User: The target is a bacterial nucleotide pyrophosphohydrolase: MTPIAEKFLALLEITNRLRAPDGCPWDQKQTPQSFKHYLLEETQEVLEAIDADNPAHICEELGDLLFQIIFLSNLYQEKNLFTLAEVIDSITTKMIRRHPHVFGEATVASEQELRQQWQRIKNQENAEKLQAKEGRSTTLASENLTL

The starting design is a 65-residue minibinder: SERLRKFREILRRFLESIRRTLRNFLRRVREAGFGNFEAFRDISMHYGAKFAKKFRRFREDVAAL

Structure prediction before any mutation:
């Protein structure tokens, strides 16, 4: 196991421990609704650290933001809705799909060509999401096309 | 001077950060309801830690000049 993988697992274990029965009462009380405010404000602190161009502050705030993403994911896992593994798989799969010039055999010669490729991929994703929703319920089918 | 210019920029960013943090604190207290003691205590502890971090960082930035 690589050093970064060991450190990431340690962070996951610490985060899980905070809401365990012997954990922190403040962390145990948080819900997605109460926690969304801390996430927004932490994003602002990342921006402040970047504006100050202080590497130590930036490193600290990126860690704080990473922790909050993991924490929020754990709240939804406790509700049996999804796991952190699903969160990571979703973004990993999306980024590979959107970069065929990196992970596949596509090529792009310009930034304009790259934007056109991204738009085609996004259009295909939306069409597939619409088809999946039509298989389950037609009354909700159109809402995702507005993004 | 260059050092004075850097100090003024550090101070400006610090004051803006404090102002935003105070605004967010007051908003959270208002949203929780002024009679909600448990929420007020939790909000106060959270923002107290944020203020302490910002004062520490201000001192560190000034010391590095």

What is the site like?

Model: Two binder helices lie across a helical target surface, with an acidic stretch from Glu41 to Asp64 beside the rings of Trp26, His37 and Tyr38. All structures and outcomes here are computed from models of the complex, not measured.

User: What does K50Y+D61E do to the binder?

Model: Lys50 forms a salt bridge with target Glu45, while Asp61 grazes target Asn54 and His57. The pair is predicted to be harmless, and the starting design remains the current lead. Tyr50 rests against target Glu41 and Glu45 and hydrogen-bonds to Glu42, perhaps making up for the lost charge.

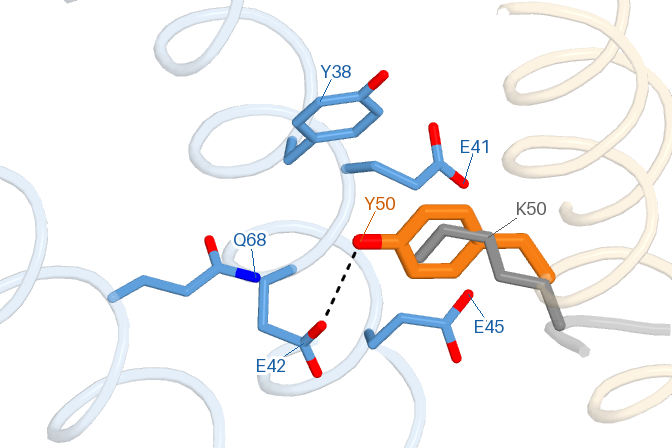
K50Y is shown near target Glu41, Glu42 and Glu45, with the old side chain gray, the new one orange and target residues blue. The close-ups each come from a single predicted structure, whose polar contacts are dashed; the description keeps to bonds found in a majority of the models.

User: And R13V+E38W?

Model: Arg13 lies against target Asp51 and Ala52, and Glu38 just reaches target Lys29. This variant ranks worse, with no reliable placement on the target. Short valine may fail to replace arginine's reach, but the bulky tryptophan could also be responsible.

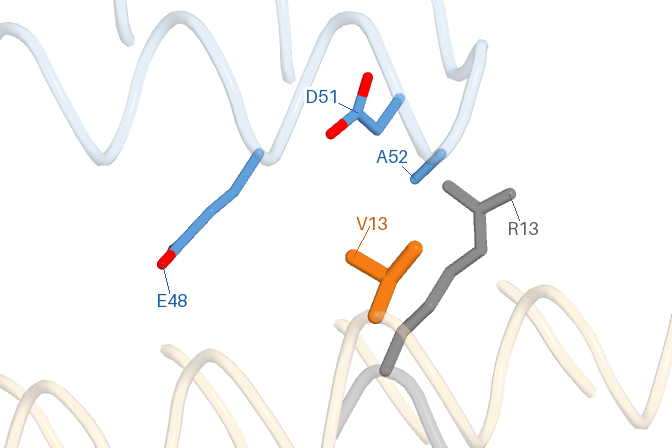
R13V is shown with target Glu48, Asp51 and Ala52.

User: How about D42K+Y47I?

Model: Asp42 contacts target Trp26 and pairs with Lys29; Tyr47 hydrogen-bonds to target Glu41. Predicted binding is about the same. Lys42 has no lasting partner and Ile47 hardly meets the target, but binder His46 gains a hydrogen bond to target Glu41, which may compensate.

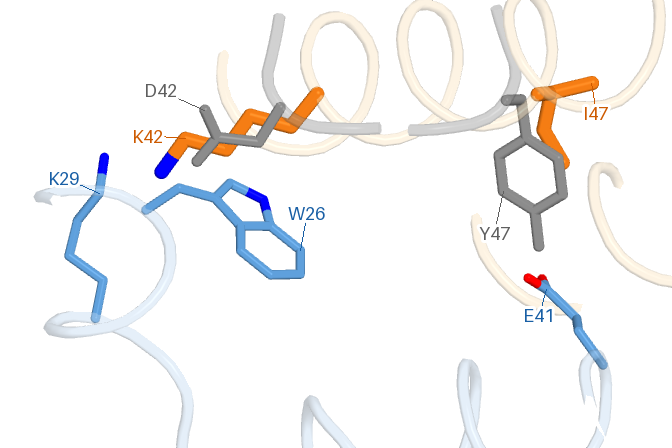
D42K+Y47I is shown with target Trp26, Lys29 and Glu41.

User: What about E38Q+R41W?

Model: Binder Glu38 brushes target Lys29, and binder Arg41 makes no consistent contact. The ranking hardly moves. Neither replacement engages the target, which probably explains the indifference.

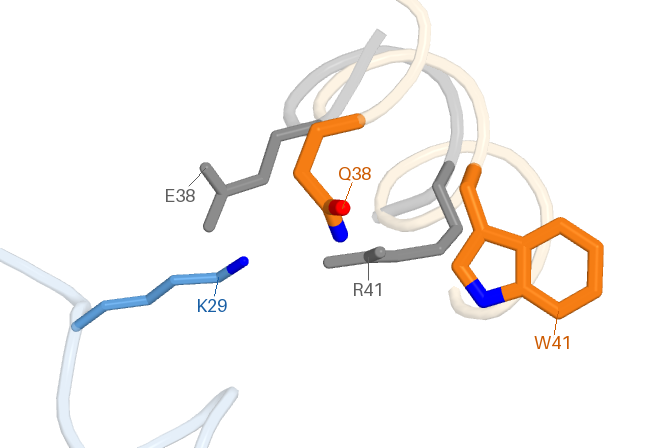
E38Q+R41W is shown with target Lys29.

User: And H46N+Y47F?

Model: His46 sits against target Tyr38, while Tyr47 bonds to target Glu41. The calculation has no clear preference. Phe47 loses contact, and binder Lys50 loses its bridge to target Glu45. Asn46 stays on target Tyr38 and hydrogen-bonds to Glu41, possibly standing in for the missing hydroxyl.

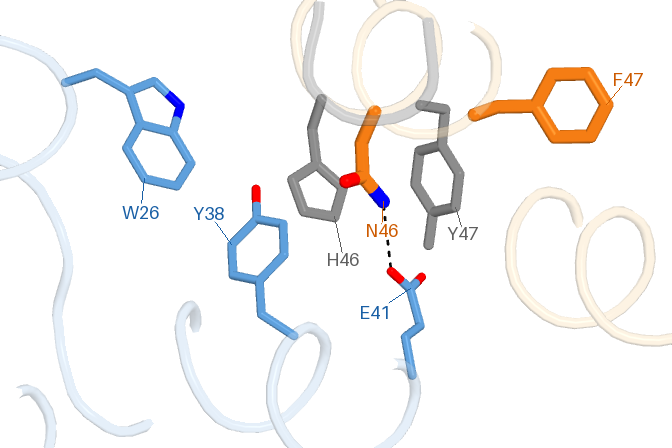
H46N+Y47F is shown with target Trp26, Tyr38 and Glu41.

User: What happens with K50V+D61R?

Model: Lys50 pairs with target Glu45, and Asp61 skims target Asn54 and His57. The changes are predicted to be harmful, and the complex is too uncertain to read. Since tyrosine is tolerated at 50, valine's short, nonpolar side chain is a likelier problem than charge loss alone, though Arg61 may contribute.

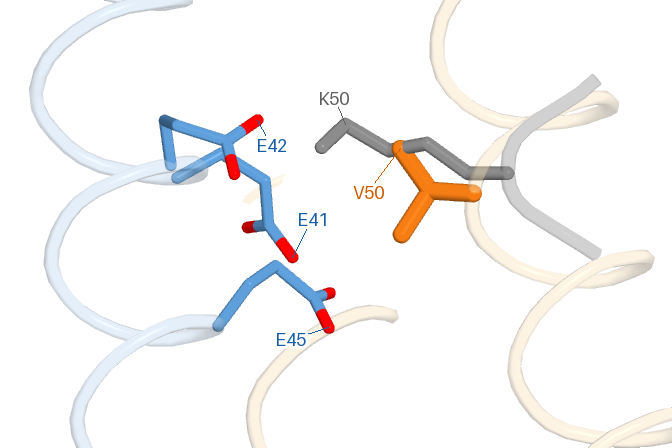
K50V is shown with target Glu41, Glu42 and Glu45.

User: And R28H+K50R?

Model: Arg28 leans on target His37, and Lys50 bridges to target Glu45. Predicted affinity holds level. His28 meets target His37 and Tyr38, while Arg50 pairs with target Glu42 and Glu45. Either long, positive side chain seems to suit these acids.

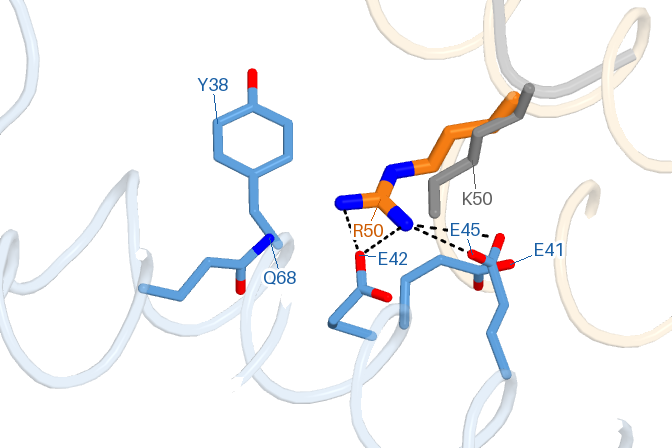
K50R is shown with target Glu41, Glu42 and Glu45.

User: How does S17N+R28A fare?

Model: Ser17 hydrogen-bonds to target Glu48, and Arg28 contacts target His37. The variant ranks about the same. Asn17 touches Glu48 without that bond, Ala28 loses contact, and binder Lys50 gains a bridge to target Glu42. Arginine thus appears dispensable at 28.

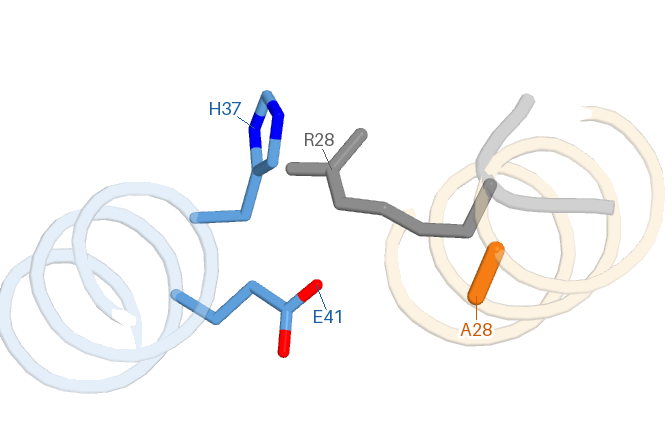
R28A is shown with target His37 and Glu41.

User: What about R28L+D42F?

Model: Arg28 meets target His37, and Asp42 meets target Trp26 and Lys29. These changes are predicted to be harmless, so the starting design stays. Leu28 spans target His37 and Tyr38. Phe42 lies against Trp26 and Lys29, its backbone hydrogen-bonding to Trp26. Added packing may offset the lost salt bridge to Lys29.

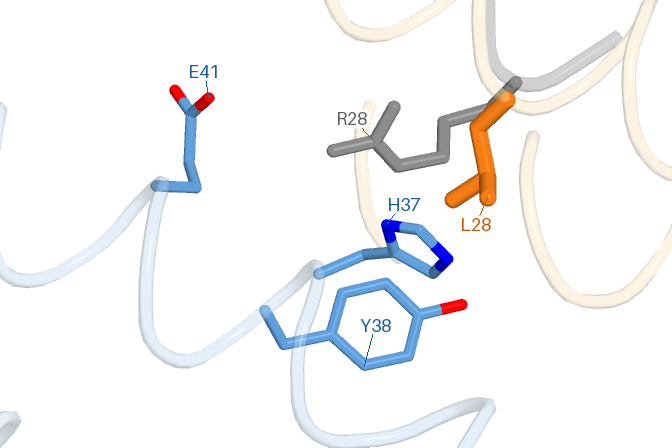
R28L is shown with target His37, Tyr38 and Glu41.

User: And R57Y+D61S?

Model: Binder Arg57 rests on target His57 and bridges to target Glu60 and Glu61; binder Asp61 only grazes the target. Predicted binding is far stronger, and this becomes the current lead. Tyr57 fits against the same target residues and hydrogen-bonds to both glutamates, while binder Lys53 adds a bridge to target Glu42. A ring with a hydroxyl plausibly suits this patch by combining packing with polar bonding. Ser61 remains peripheral, but removing a negative charge near an acidic surface could also help.

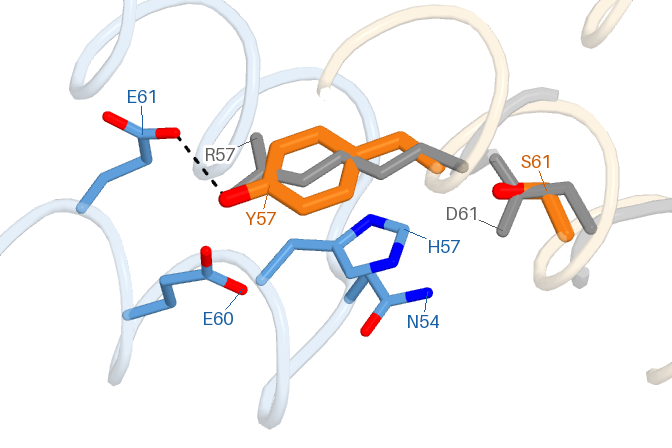
R57Y+D61S is shown with target Asn54, His57, Glu60 and Glu61.

User: What does R20Q+R28I do to that design?

Model: In the current lead, Arg20 contacts target Gln44 and pairs with Glu48; Arg28 contacts target His37 and pairs with Glu41. Predicted affinity decreases. Gln20 scarcely reaches Glu48, and Ile28 keeps only His37. Because position 28 tolerates alanine and leucine in earlier variants, losing Arg20's salt bridge is the likelier cause.

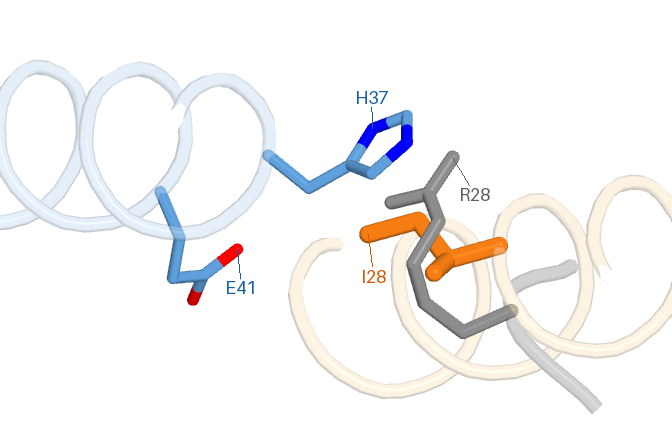
R28I is shown with target His37 and Glu41.

User: And H46L+E60I?

Model: His46 lies on target Tyr38, and binder Glu60 hydrogen-bonds to target His57. The calculation disfavors the pair. Leu46 keeps Tyr38, but Ile60 merely brushes target Asn54, and binder Lys50 and Lys53 lose bridges to target Glu45 and Glu42, respectively. The nonpolar replacements may loosen the wider polar network.

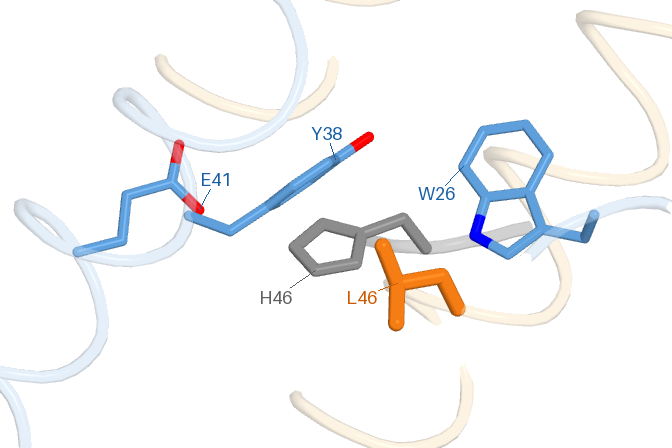
H46L is shown with target Trp26, Tyr38 and Glu41.

User: How about R28Y+M45F?

Model: Arg28 engages target His37 and Glu41, while Met45 has no regular partner. Predicted affinity increases, and both changes join the current lead. Tyr28 nestles against target His37 and Tyr38, and binder Thr21 and Asn24 gain hydrogen bonds to target Glu41, although binder Tyr47 loses its own. Ring packing and rearranged bonding may explain the gain. Phe45 makes no persistent contact here, but an indirect role is possible.

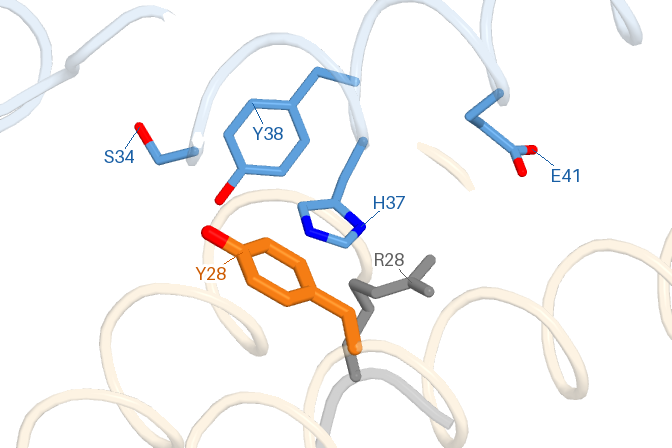
R28Y is shown with target Ser34, His37, Tyr38 and Glu41.

User: And K54H+S61M?

Model: Lys54 bridges to target Glu41, Glu45 and Glu48; Ser61 skims target Asn54 and His57. Predicted binding is essentially unchanged, and neither change is kept. His54 simply rests on Glu45, while Met61 settles against Asn54 and His57, perhaps balancing the lost bridges.

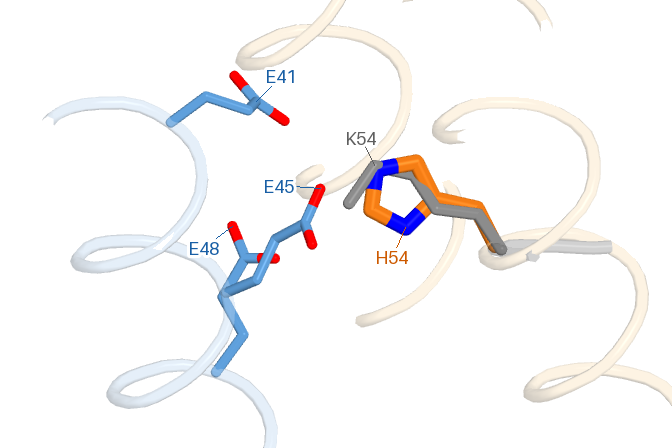
K54H is shown with target Glu41, Glu45 and Glu48.

User: What happens with T21I+Y28F?

Model: Thr21 hydrogen-bonds to target Glu41, and Tyr28 contacts target His37 and Tyr38. The variant ranks worse. Each change removes a hydroxyl, but Phe28 retains its partners, whereas Ile21 cannot make the bond and only grazes target Glu41 and Glu45. That points tentatively to position 21.

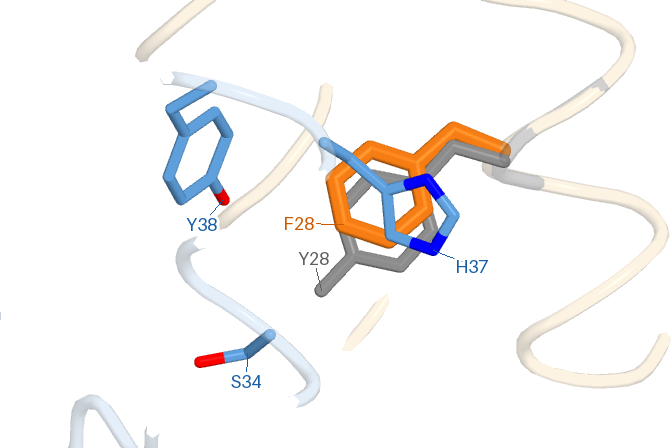
Y28F is shown with target Ser34, His37 and Tyr38.

User: And Y28W+R56N?

Model: Tyr28 sits on target His37 and Tyr38, and Arg56 pairs with target Glu60. Predicted binding is much weaker. Asn56 loses contact. Trp28 keeps its neighbors, but binder Asp42's backbone bond and His46's packing with target Trp26 disappear, as does binder Tyr47's contact with target Tyr38. The larger ring may displace this region, compounding the lost salt bridge.

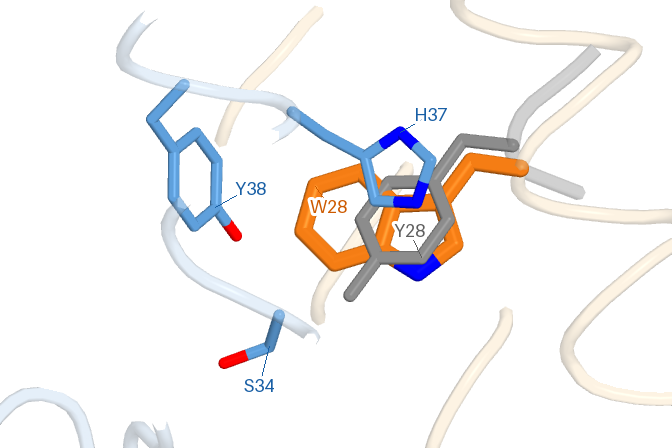
Y28W is shown with target Ser34, His37 and Tyr38.

User: What about N24Y+Y28T?

Model: Asn24 hydrogen-bonds to target Glu41 and Gln44, while Tyr28 covers target His37 and Tyr38. This pair is predicted to be harmful. Thr28 loses contact, Tyr24 touches Glu41 without bonding, and binder Thr21 lets go of that glutamate. Binder Tyr47 regains its bond there, apparently too little to replace the lost bonds and packing.

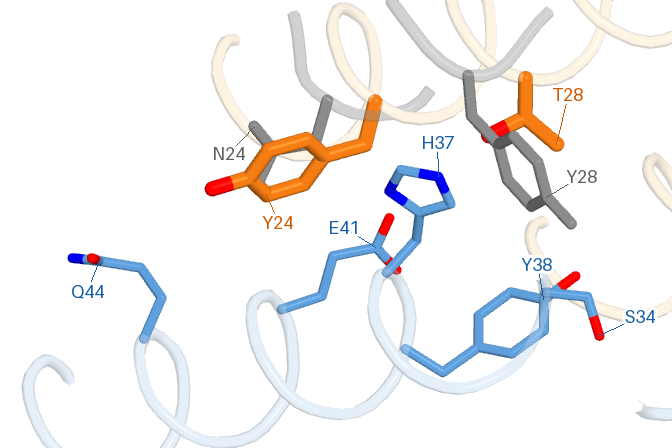
N24Y+Y28T is shown with target His37, Tyr38, Glu41 and Gln44.

User: And R27E+F37P?

Model: Arg27 brushes target Leu40, and binder Phe37 has no stable contact. The calculation favors this variant, making it the current lead. Neither Glu27 nor Pro37 holds onto the target, so the contacts do not explain the gain. Proline might help define the start of the second helix.

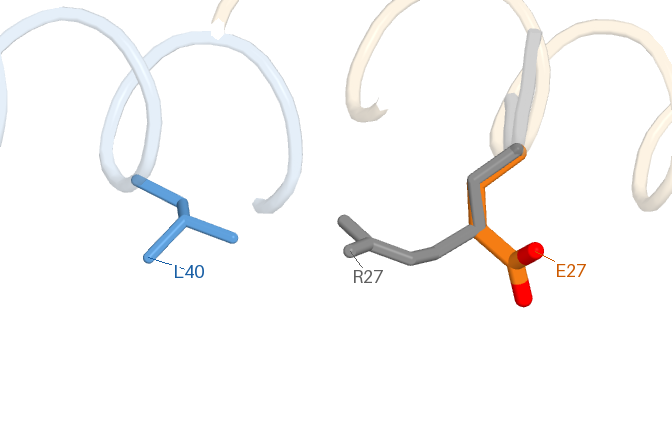
R27E is shown with target Leu40.

User: How does K6R+S61M fare?

Model: Lys6 has no lasting target partner, and Ser61 lightly touches target Asn54 and His57. Predicted affinity stays about level, so the current lead stands. Arg6 remains unengaged and Met61 again lies against Asn54 and His57, suggesting that extra packing at this edge adds little.

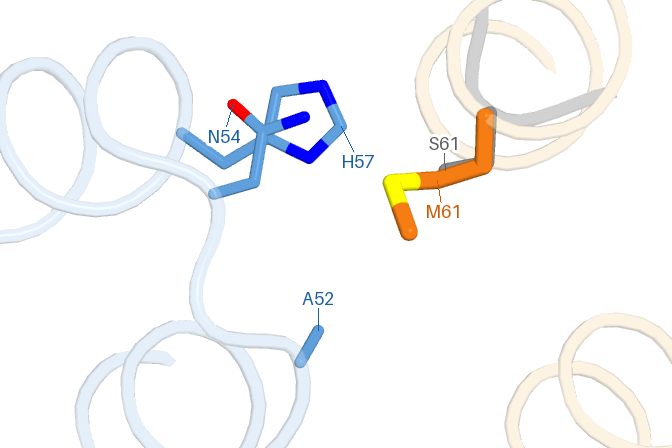
S61M is shown with target Ala52, Asn54 and His57.

User: Which design is best overall?

Model: The one carrying R27E+R28Y+F37P+M45F+R57Y+D61S ranks far better than the start and has a confidently predicted interface.

Its sequence is: SERLRKFREILRRFLESIRRTLRNFLEYVREAGFGNPEAFRDISFHYGAKFAKKFRYFRESVAAL

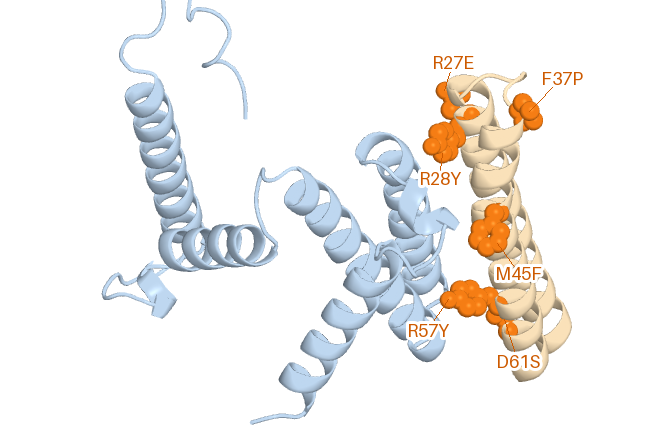
The final complex shows the target in pale blue and the binder in pale orange, with side chains that differ from the start as orange spheres.

User: What does this target want from a binder?

Model: The predictions favor positive charges and hydrogen-bond donors along the acidic stretch, flanked by aromatic packing. Binder Arg20, Lys50, Lys53, Lys54 and Arg56 pair with the target's acids, though Lys50 and Lys54 can be replaced in some combinations. Small polar residues at binder 21 and 24 bond to target Glu41, and binder Glu60 bonds to target His57.

On one flank, binder Tyr57 meets target His57, Glu60 and Glu61, and together with Ser61 brings the largest predicted gain. On the other, binder Tyr28 covers target Ser34, His37 and Tyr38, while binder Asp42, Phe45 and His46 gather around target Trp26. Binder Glu27 and Pro37 are favored as a pair without direct contacts.

The calculation disfavors variants with aliphatic residues at binder 13, 21, 46, 50 or 60, neutral amides replacing Arg20 or Arg56, tyrosine at 24, or tryptophan or threonine replacing Tyr28. Since every change comes paired with another, these single-position preferences remain inferences.